The target was a TIGR01244 family phosphatase from Silanimonas sp., possibly a single domain of it.

Target sequence: MELRCLTPELCVAGQIDPTDLPAIAEAGFGSVICNRPDGEQPDQPSWQAIEQAALQQGLRFAHLPVVGGLINAQQVQEFERLLASLPGPILAYCRSGQRCTVLWVYSQARHQAWPELLEQAARAGYDLRALAPPPQS

Starting nanobody, numbered sequentially along the chain: DVQLVESGGGVVQPGGSLRLSCVASGYIDDRYSVGWYRQAPGKEREKVAHIIGYGATNYADSAKGRFTISRDESKNTVYLQMNSLRPEDTAAYYCRALDIDKGEAYWGQGTLVTVSS

Here is the predicted structure of the unmutated complex.
């Protein structure tokens, strides 16, 4: 898995396998978030298989699937709530970590300057310069 | 293939501070979690702190607020800054590097910390 840490409390990764969860727990993560819908690839593990493996290791788990390009405000709000409530550090995964990173920058947009968020994403390997900031309200 | 060498242990009075160092011989990148563990005489080895990749951290309850784990990429070194030390912190302290992808762990030889009044 290509693990990238965005903050001291959040890392993102591409698709993980149920057999990765013992090492994820041993690494010191407290929680896992699945941001990937089932069925995007033929051999993709189901989110339930990942959840079962995470729970067996004493990790917390949340399922918040998003489709790239179709992330809405409710999904961002739920992601922000999960980041605040789940025991950290959190590992969020999707296909490549990019959707997880988009969720994160949107969840932080009211708390940090947009260019700083894009810089943090870029340092983690995610070029989000084409991503429009959310409308100010 | 990763070898770890701890240093910085010693004898200190309660309330004092020490900084432990863990120098790695192999390259440690963001697929590794580096942790500090400790074992007091007659007790089980227990987690103290982890640093995952270059920034995500986790602390045991006994360490929170007193200990800080950090990493210096240029020196391939992980530090444990221990403040407000108590006699209960007396233990051998071990560095562990975990390759998260392979589930393989590498351990250092340990460094002794003694907190005595």
């Amino acid at each position: 898995m290509e693990l990238r840490c965005l903050t001291p409390e959040l890392c993102v990764a591409g698709q993980i396998d149920p057999t990765d969860l013992p090492a994820i727990a041993e690494a010191g993560f407290g929680s896992v978030i699945c941001n990937r819908p089932d069925g995007e690839q033929p051999d993709q593990p189901s989110w339930q298989a990942i959840e079962q493996a995470a729970l067996q290791q004493g990790l917390r788990f949340a399922h918040l699937p998003v489709v790239g390009g179709l992330i809405n405000a409710q999904q961002v709000q739920e992601f922000e709530r999960l980041l605040a409530s789940l025991p950290g550090p959190i590992l969020a995964y999707c296909r490549s970590g990019q959707r997880c990173t988009v969720l994160w920058v949107y969840s932080q947009a009211r708390h940090q300057a947009w260019p700083e968020l894009l810089e943090q994403a870029a340092r983690a390997g995610y070029d989000l310069r084409a991503l429009a900031p959310p409308p100010q309200s | 293939d990763v070898q770890l060498v701890e240093s910085g242990g010693g004898v200190v009075q309660p309330g004092g501070s020490l900084r432990l160092s863990c120098v790695a011989s192999g390259y440690i990148d963001d697929r590794y979690s580096v942790g500090w563990y400790r074992q007091a005489p007659g007790k089980e080895r227990e987690k103290v702190a982890h640093i995952i990749g270059y920034g995500a951290t986790n602390y045991a309850d006994s360490a929170k607020g007193r200990f800080t784990i950090s990493r210096d990429e240029s020196k391939n070194t992980v530090y444990l800054q221990m403040n407000s030390l108590r006699p209960e912190d007396t233990a051998a302290y071990y560095c562990r590097a975990l390759d998260i992808d392979k589930g393989e762990a590498y351990w250092g030889q340990g460094t002794l910390v003694t907190v005595s009044s």

All structures and binding effects described here were computed, and however plausible, none was measured.

Round 1 changed serine 33 to asparagine, isoleucine 100 to threonine and aspartate 101 to serine in the starting nanobody, the initial parent. Predicted binding was far worse, and the variant could not be placed reliably. In the parent, Ser33 (CDR1) and Asp101 (CDR3) hydrogen-bonded to the backbone of target Ala27 and Met1, respectively, while Ile100 packed against target Met1, Ala23, Ile24 and Ala27. Polar threonine may have suited that greasy patch poorly.

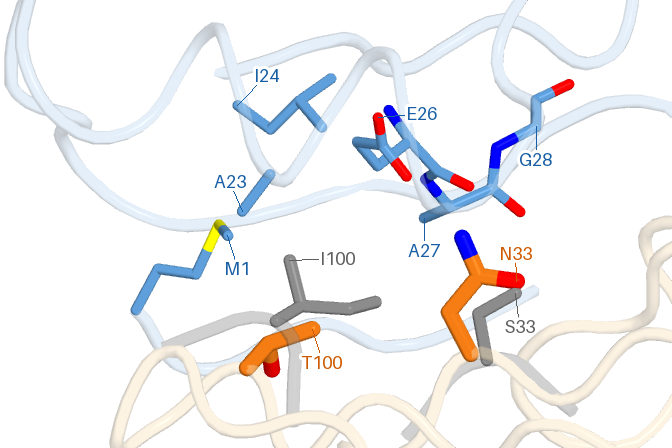
Isoleucine 100 to threonine and serine 33 to asparagine are overlaid on the parent's pose near target Ile24 and Ala27, with old side chains gray, new ones orange and target residues blue. Throughout, dashed lines are the polar contacts of just the one model drawn; the description keeps to bonds found in a majority of the models.

Round 2 combined serine 33 to alanine, valine 34 to methionine and glycine 55 to tryptophan. The probable result was a large loss in affinity, with no dependable binding geometry. Alanine lacked the hydroxyl for bonding to target Ala27, and tryptophan added considerable bulk where Gly55 (CDR2) had grazed target Thr7 and Pro8. Binder Val34 had made no consistent contact.

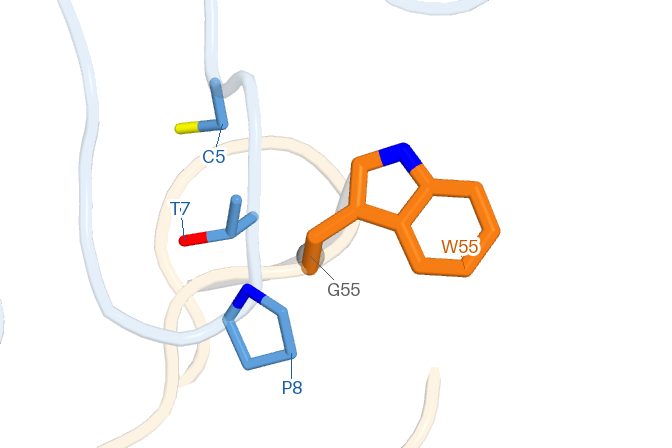
Glycine 55 to tryptophan is shown beside target Cys5, Thr7 and Pro8.

Round 3 introduced aspartate 30 to methionine, alanine 56 to leucine and glycine 103 to glutamate. Relative to the parent, modelled binding deteriorated sharply, leaving the pose uncertain. Methionine could not keep the salt bridge to target Arg4, and leucine may have crowded target Pro8 and Pro89, where Ala56 had rested. Binder Gly103 had only brushed target Ala23.

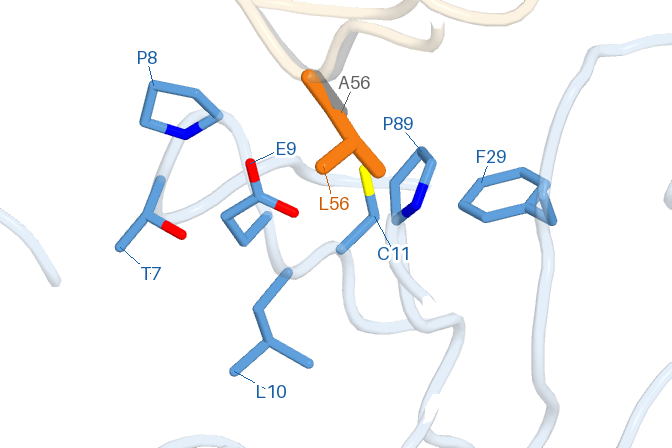
Alanine 56 to leucine is overlaid on the parent's pose near target Pro8 and Pro89.

Round 4 changed glycine 55 to isoleucine. Predicted binding was far better, and this design became the parent. Where glycine had offered almost no surface, Ile55 packed against target Cys5, Thr7 and Pro8, while binder Ala56 traded target Pro89 for Cys5. The branched hydrocarbon probably covered a stretch of target strand that had been left exposed.

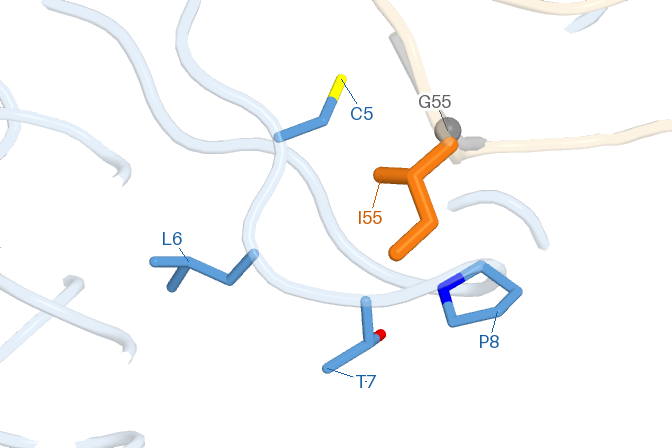
Glycine 55 to isoleucine is shown with target Cys5, Thr7 and Pro8.

Round 5 combined glycine 53 to phenylalanine, alanine 56 to phenylalanine and leucine 98 to valine. Affinity probably fell steeply, and no convincing complex emerged. Binder Gly53 had lacked a stable contact, Ala56 had lain against target Cys5 and Pro8, and Leu98 against target Glu26 and Ala27. The rings may have overfilled the space around CDR2, or valine may have fallen short of the target helix.

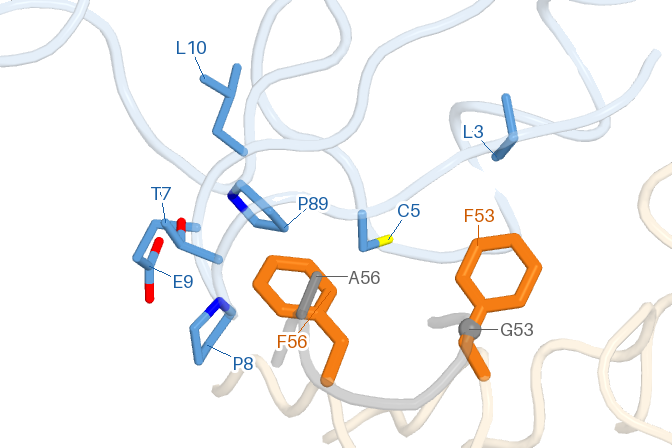
Alanine 56 to phenylalanine and glycine 53 to phenylalanine are shown near target Cys5 and Pro8.

Round 6 changed isoleucine 52 to methionine. Modelled binding deteriorated relative to the parent. Met52 retained isoleucine's packing on target Ala27, Gly28 and Phe29 and also reached Pro89, so the contacts did not explain the decline. A flexible chain may have fitted less snugly than a compact, branched one.

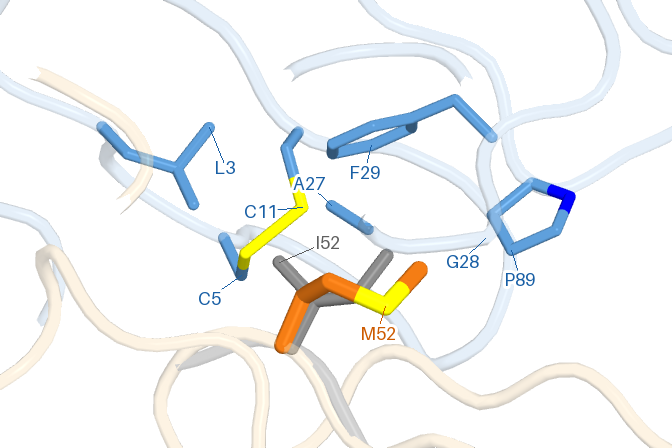
Isoleucine 52 to methionine is shown with target Ala27, Gly28, Phe29 and Pro89.

Round 7 changed isoleucine 52 to lysine. Predicted binding was far worse than the parent's, with no reliable placement. Burying a charge against target Ala27, Gly28 and Phe29, where isoleucine had packed, would probably have been costly.

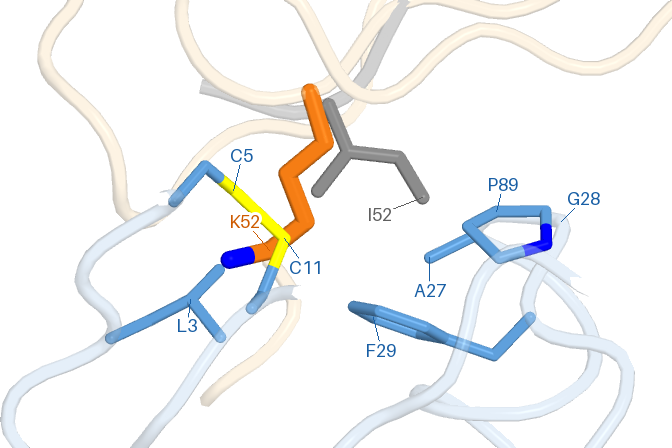
Isoleucine 52 to lysine is overlaid on the parent's pose near target Ala27 and Phe29.

Round 8 paired aspartate 30 to histidine with arginine 31 to asparagine. The probable result was a gain in affinity, and both substitutions were carried forward. His30 gave up the salt bridge to target Arg4 but packed against Arg4 and Glu2 and hydrogen-bonded to Glu2. Asn31 bonded to the backbone of target Leu3, which arginine had merely skimmed. Together these bonds apparently outweighed the lost ion pair and binder Ala56's lost contact with target Cys5.

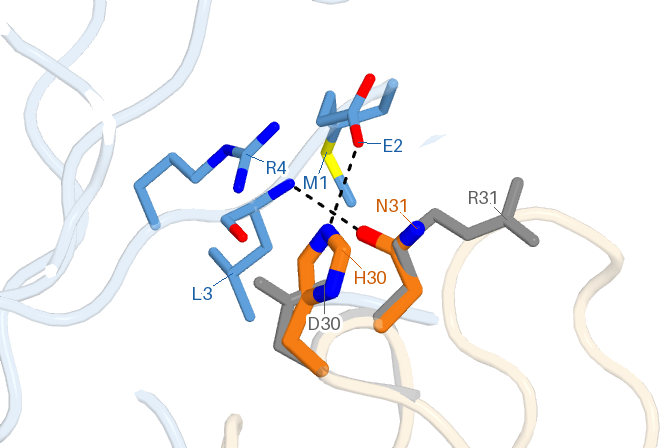
Aspartate 30 to histidine and arginine 31 to asparagine are shown with target Glu2, Leu3 and Arg4.

Round 9 introduced alanine 56 to glutamate, leucine 98 to isoleucine and aspartate 101 to leucine. Modelled binding deteriorated severely, and the pose was unresolved. Glutamate brought charge to a position that had packed on target Pro8 and Pro89, isoleucine reshaped the surface facing target Glu26 and Ala27, and leucine had no side-chain group for bonding to target Met1. Any of these could have contributed.

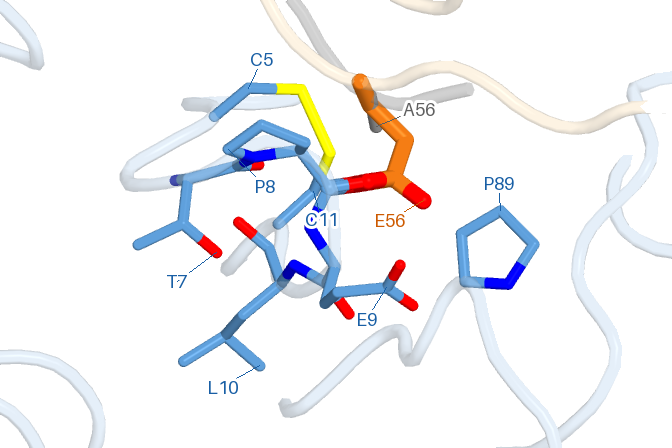
Alanine 56 to glutamate is shown near target Pro8, Glu9 and Pro89.

Round 10 combined aspartate 99 to asparagine, isoleucine 100 to valine and aspartate 101 to proline. Predicted binding was better, making this the parent. Val100 kept target Ala23, Ile24 and Ala27 and exchanged Met1 for Leu3, while Pro101 packed on target Met1 instead of hydrogen-bonding to it. Position 99 still made no lasting contact. Binder Asn31 gained a bond to target Glu2, and binder His50 lost its bond to target Ala27. Nonpolar coverage of the target's N-terminus and a stiffer CDR3 may both have helped.

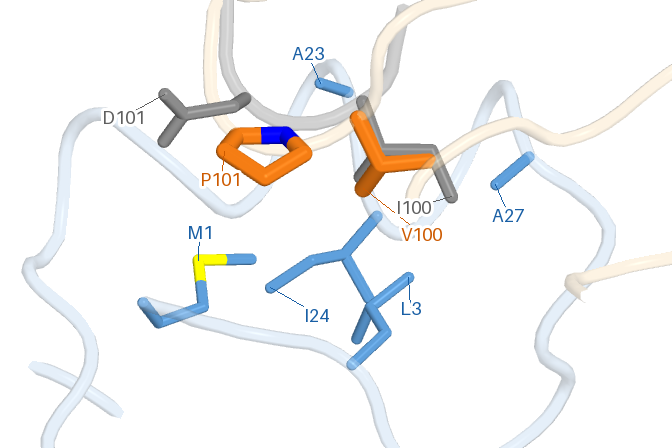
Isoleucine 100 to valine and aspartate 101 to proline are shown with target Met1, Leu3 and Ile24.

Round 11 changed asparagine 31 to phenylalanine, isoleucine 52 to leucine and asparagine 58 to glutamine. A large loss in affinity was probable, and no trustworthy pose was found. Phenylalanine could not reproduce asparagine's side-chain bonding near target Glu2 and Leu3. Leucine altered the branching against target Phe29, and the longer glutamine may have overshot the backbone of target Gly28, to which Asn58 had bonded.

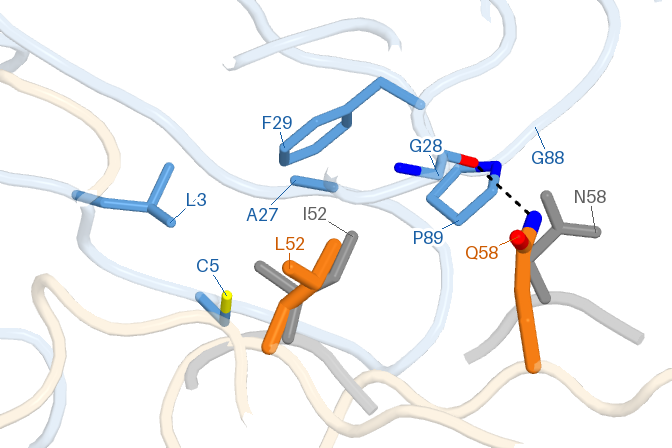
Isoleucine 52 to leucine and asparagine 58 to glutamine are shown near target Gly28, Phe29 and Pro89.

Round 12 introduced glycine 53 to alanine, leucine 98 to phenylalanine and valine 100 to serine. Modelled binding deteriorated greatly, without a well-defined complex. Serine removed hydrophobic surface facing target Leu3 and Ile24, phenylalanine added bulk beside target Glu26 and Ala27, and alanine restricted the backbone where glycine had lightly touched target Cys5. Their effects could not be separated.

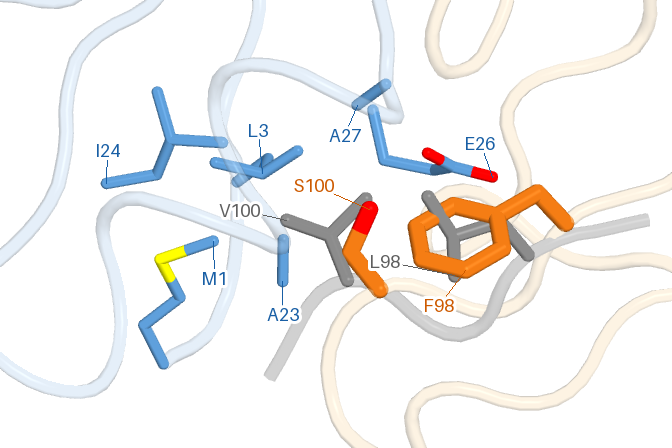
Valine 100 to serine and leucine 98 to phenylalanine are shown near target Ile24, Glu26 and Ala27.

Round 13 paired isoleucine 55 to leucine with alanine 56 to glycine. Predicted binding was worse than the parent's. Leu55 kept target Cys5, Thr7 and Pro8 and added Leu6, but Gly56 only grazed the Cys5 and Pro8 that alanine had packed against. The missing methyl was a plausible cause, although leucine could not be excluded.

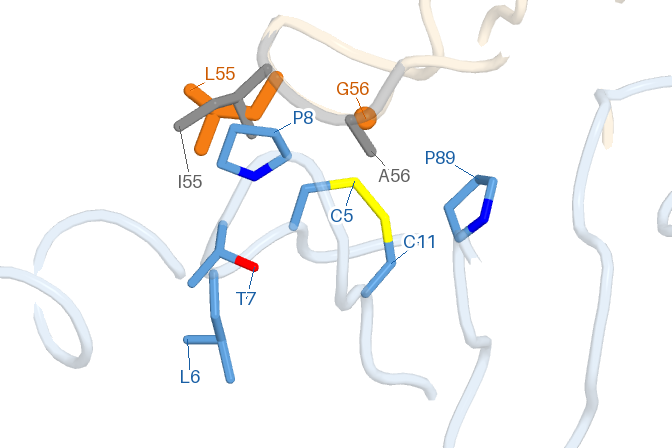
Isoleucine 55 to leucine and alanine 56 to glycine are shown with target Cys5, Leu6 and Pro8.

Round 14 combined asparagine 31 to serine, valine 100 to isoleucine and proline 101 to serine. Affinity probably declined. The shorter Ser31 lost the hydrogen bonds to target Glu2 and Leu3, and binder Asn58 lost its bond to target Gly28. Ile100 moved from target Leu3 to Met1, and Ser101 replaced proline's packing with a bond to the Met1 backbone, which apparently did not compensate.

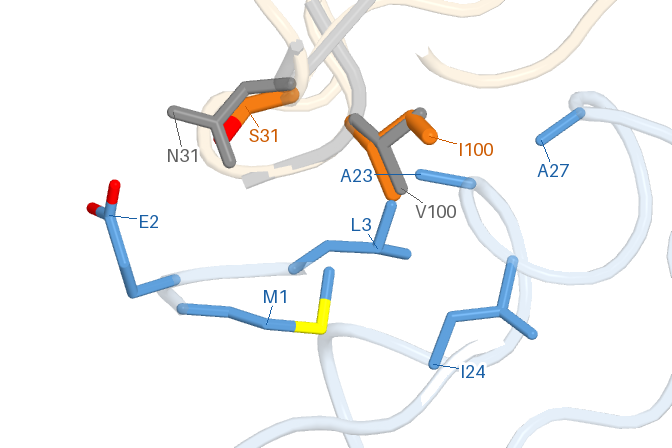
Valine 100 to isoleucine and asparagine 31 to serine are shown with target Met1, Glu2 and Leu3.

Round 15 changed alanine 56 to methionine, threonine 57 to lysine and glycine 103 to methionine. Modelled binding deteriorated sharply. Met56 left target Cys5 and spread across Pro8, Glu9, Cys11, Phe29 and Pro89, while Met103 packed on target Pro22 and Ala23. However, position 57 lost its backbone hydrogen bond to target Pro8, binder Ile52 and Asn58 stopped packing on target Gly28, and binder Val100 left target Ile24. The added bulk may have levered the central interface apart.

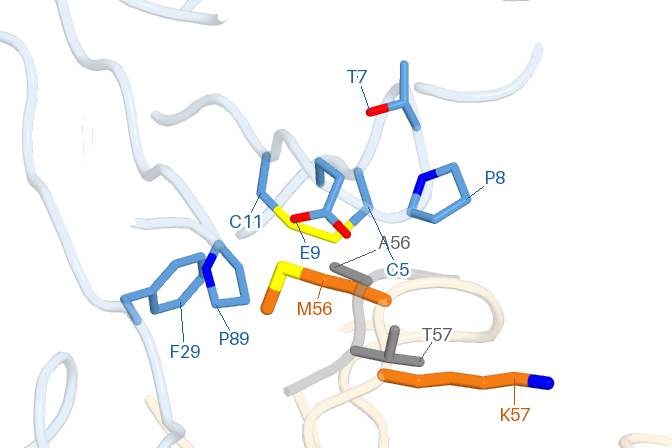
Alanine 56 to methionine and threonine 57 to lysine are shown with target Pro8, Phe29 and Pro89.

The best design was that of round 10, which had a confidently modelled interface and was predicted to bind far better than the starting nanobody. Its new residues were His30, Asn31, Ile55, Asn99, Val100 and Pro101.

Final sequence: DVQLVESGGGVVQPGGSLRLSCVASGYIDHNYSVGWYRQAPGKEREKVAHIIGYIATNYADSAKGRFTISRDESKNTVYLQMNSLRPEDTAAYYCRALNVPKGEAYWGQGTLVTVSS

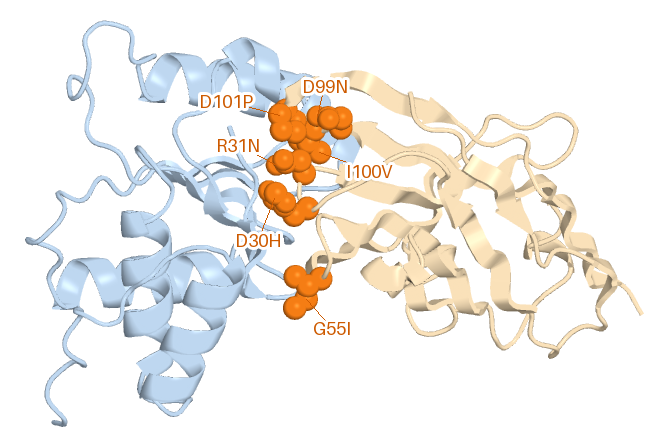
The final complex is shown with the target pale blue, the binder pale orange and substituted side chains as orange spheres.

Overall, the predictions favored compact hydrophobic side chains on the binder: Ile55 over target Cys5, Thr7 and Pro8, Ile52 against target Ala27 to Phe29, and Val100 with Pro101 over the target's N-terminus and nearby helix. At the edge, they favored polar His30 and Asn31, bonding to target Glu2 and Leu3. Binder Ser33, Thr57 and Asn58 supplied hydrogen bonds to the target backbone, while Leu98 and the salt-bridging Arg96 held target Glu26.

The predictions argued against methionine and especially lysine at binder position 52. They also disfavored replacing Ala56 or Leu98 and placing polar residues at position 100, although those substitutions were only tested in combination. Additional contacts did not ensure better predicted binding, particularly when established ones were displaced.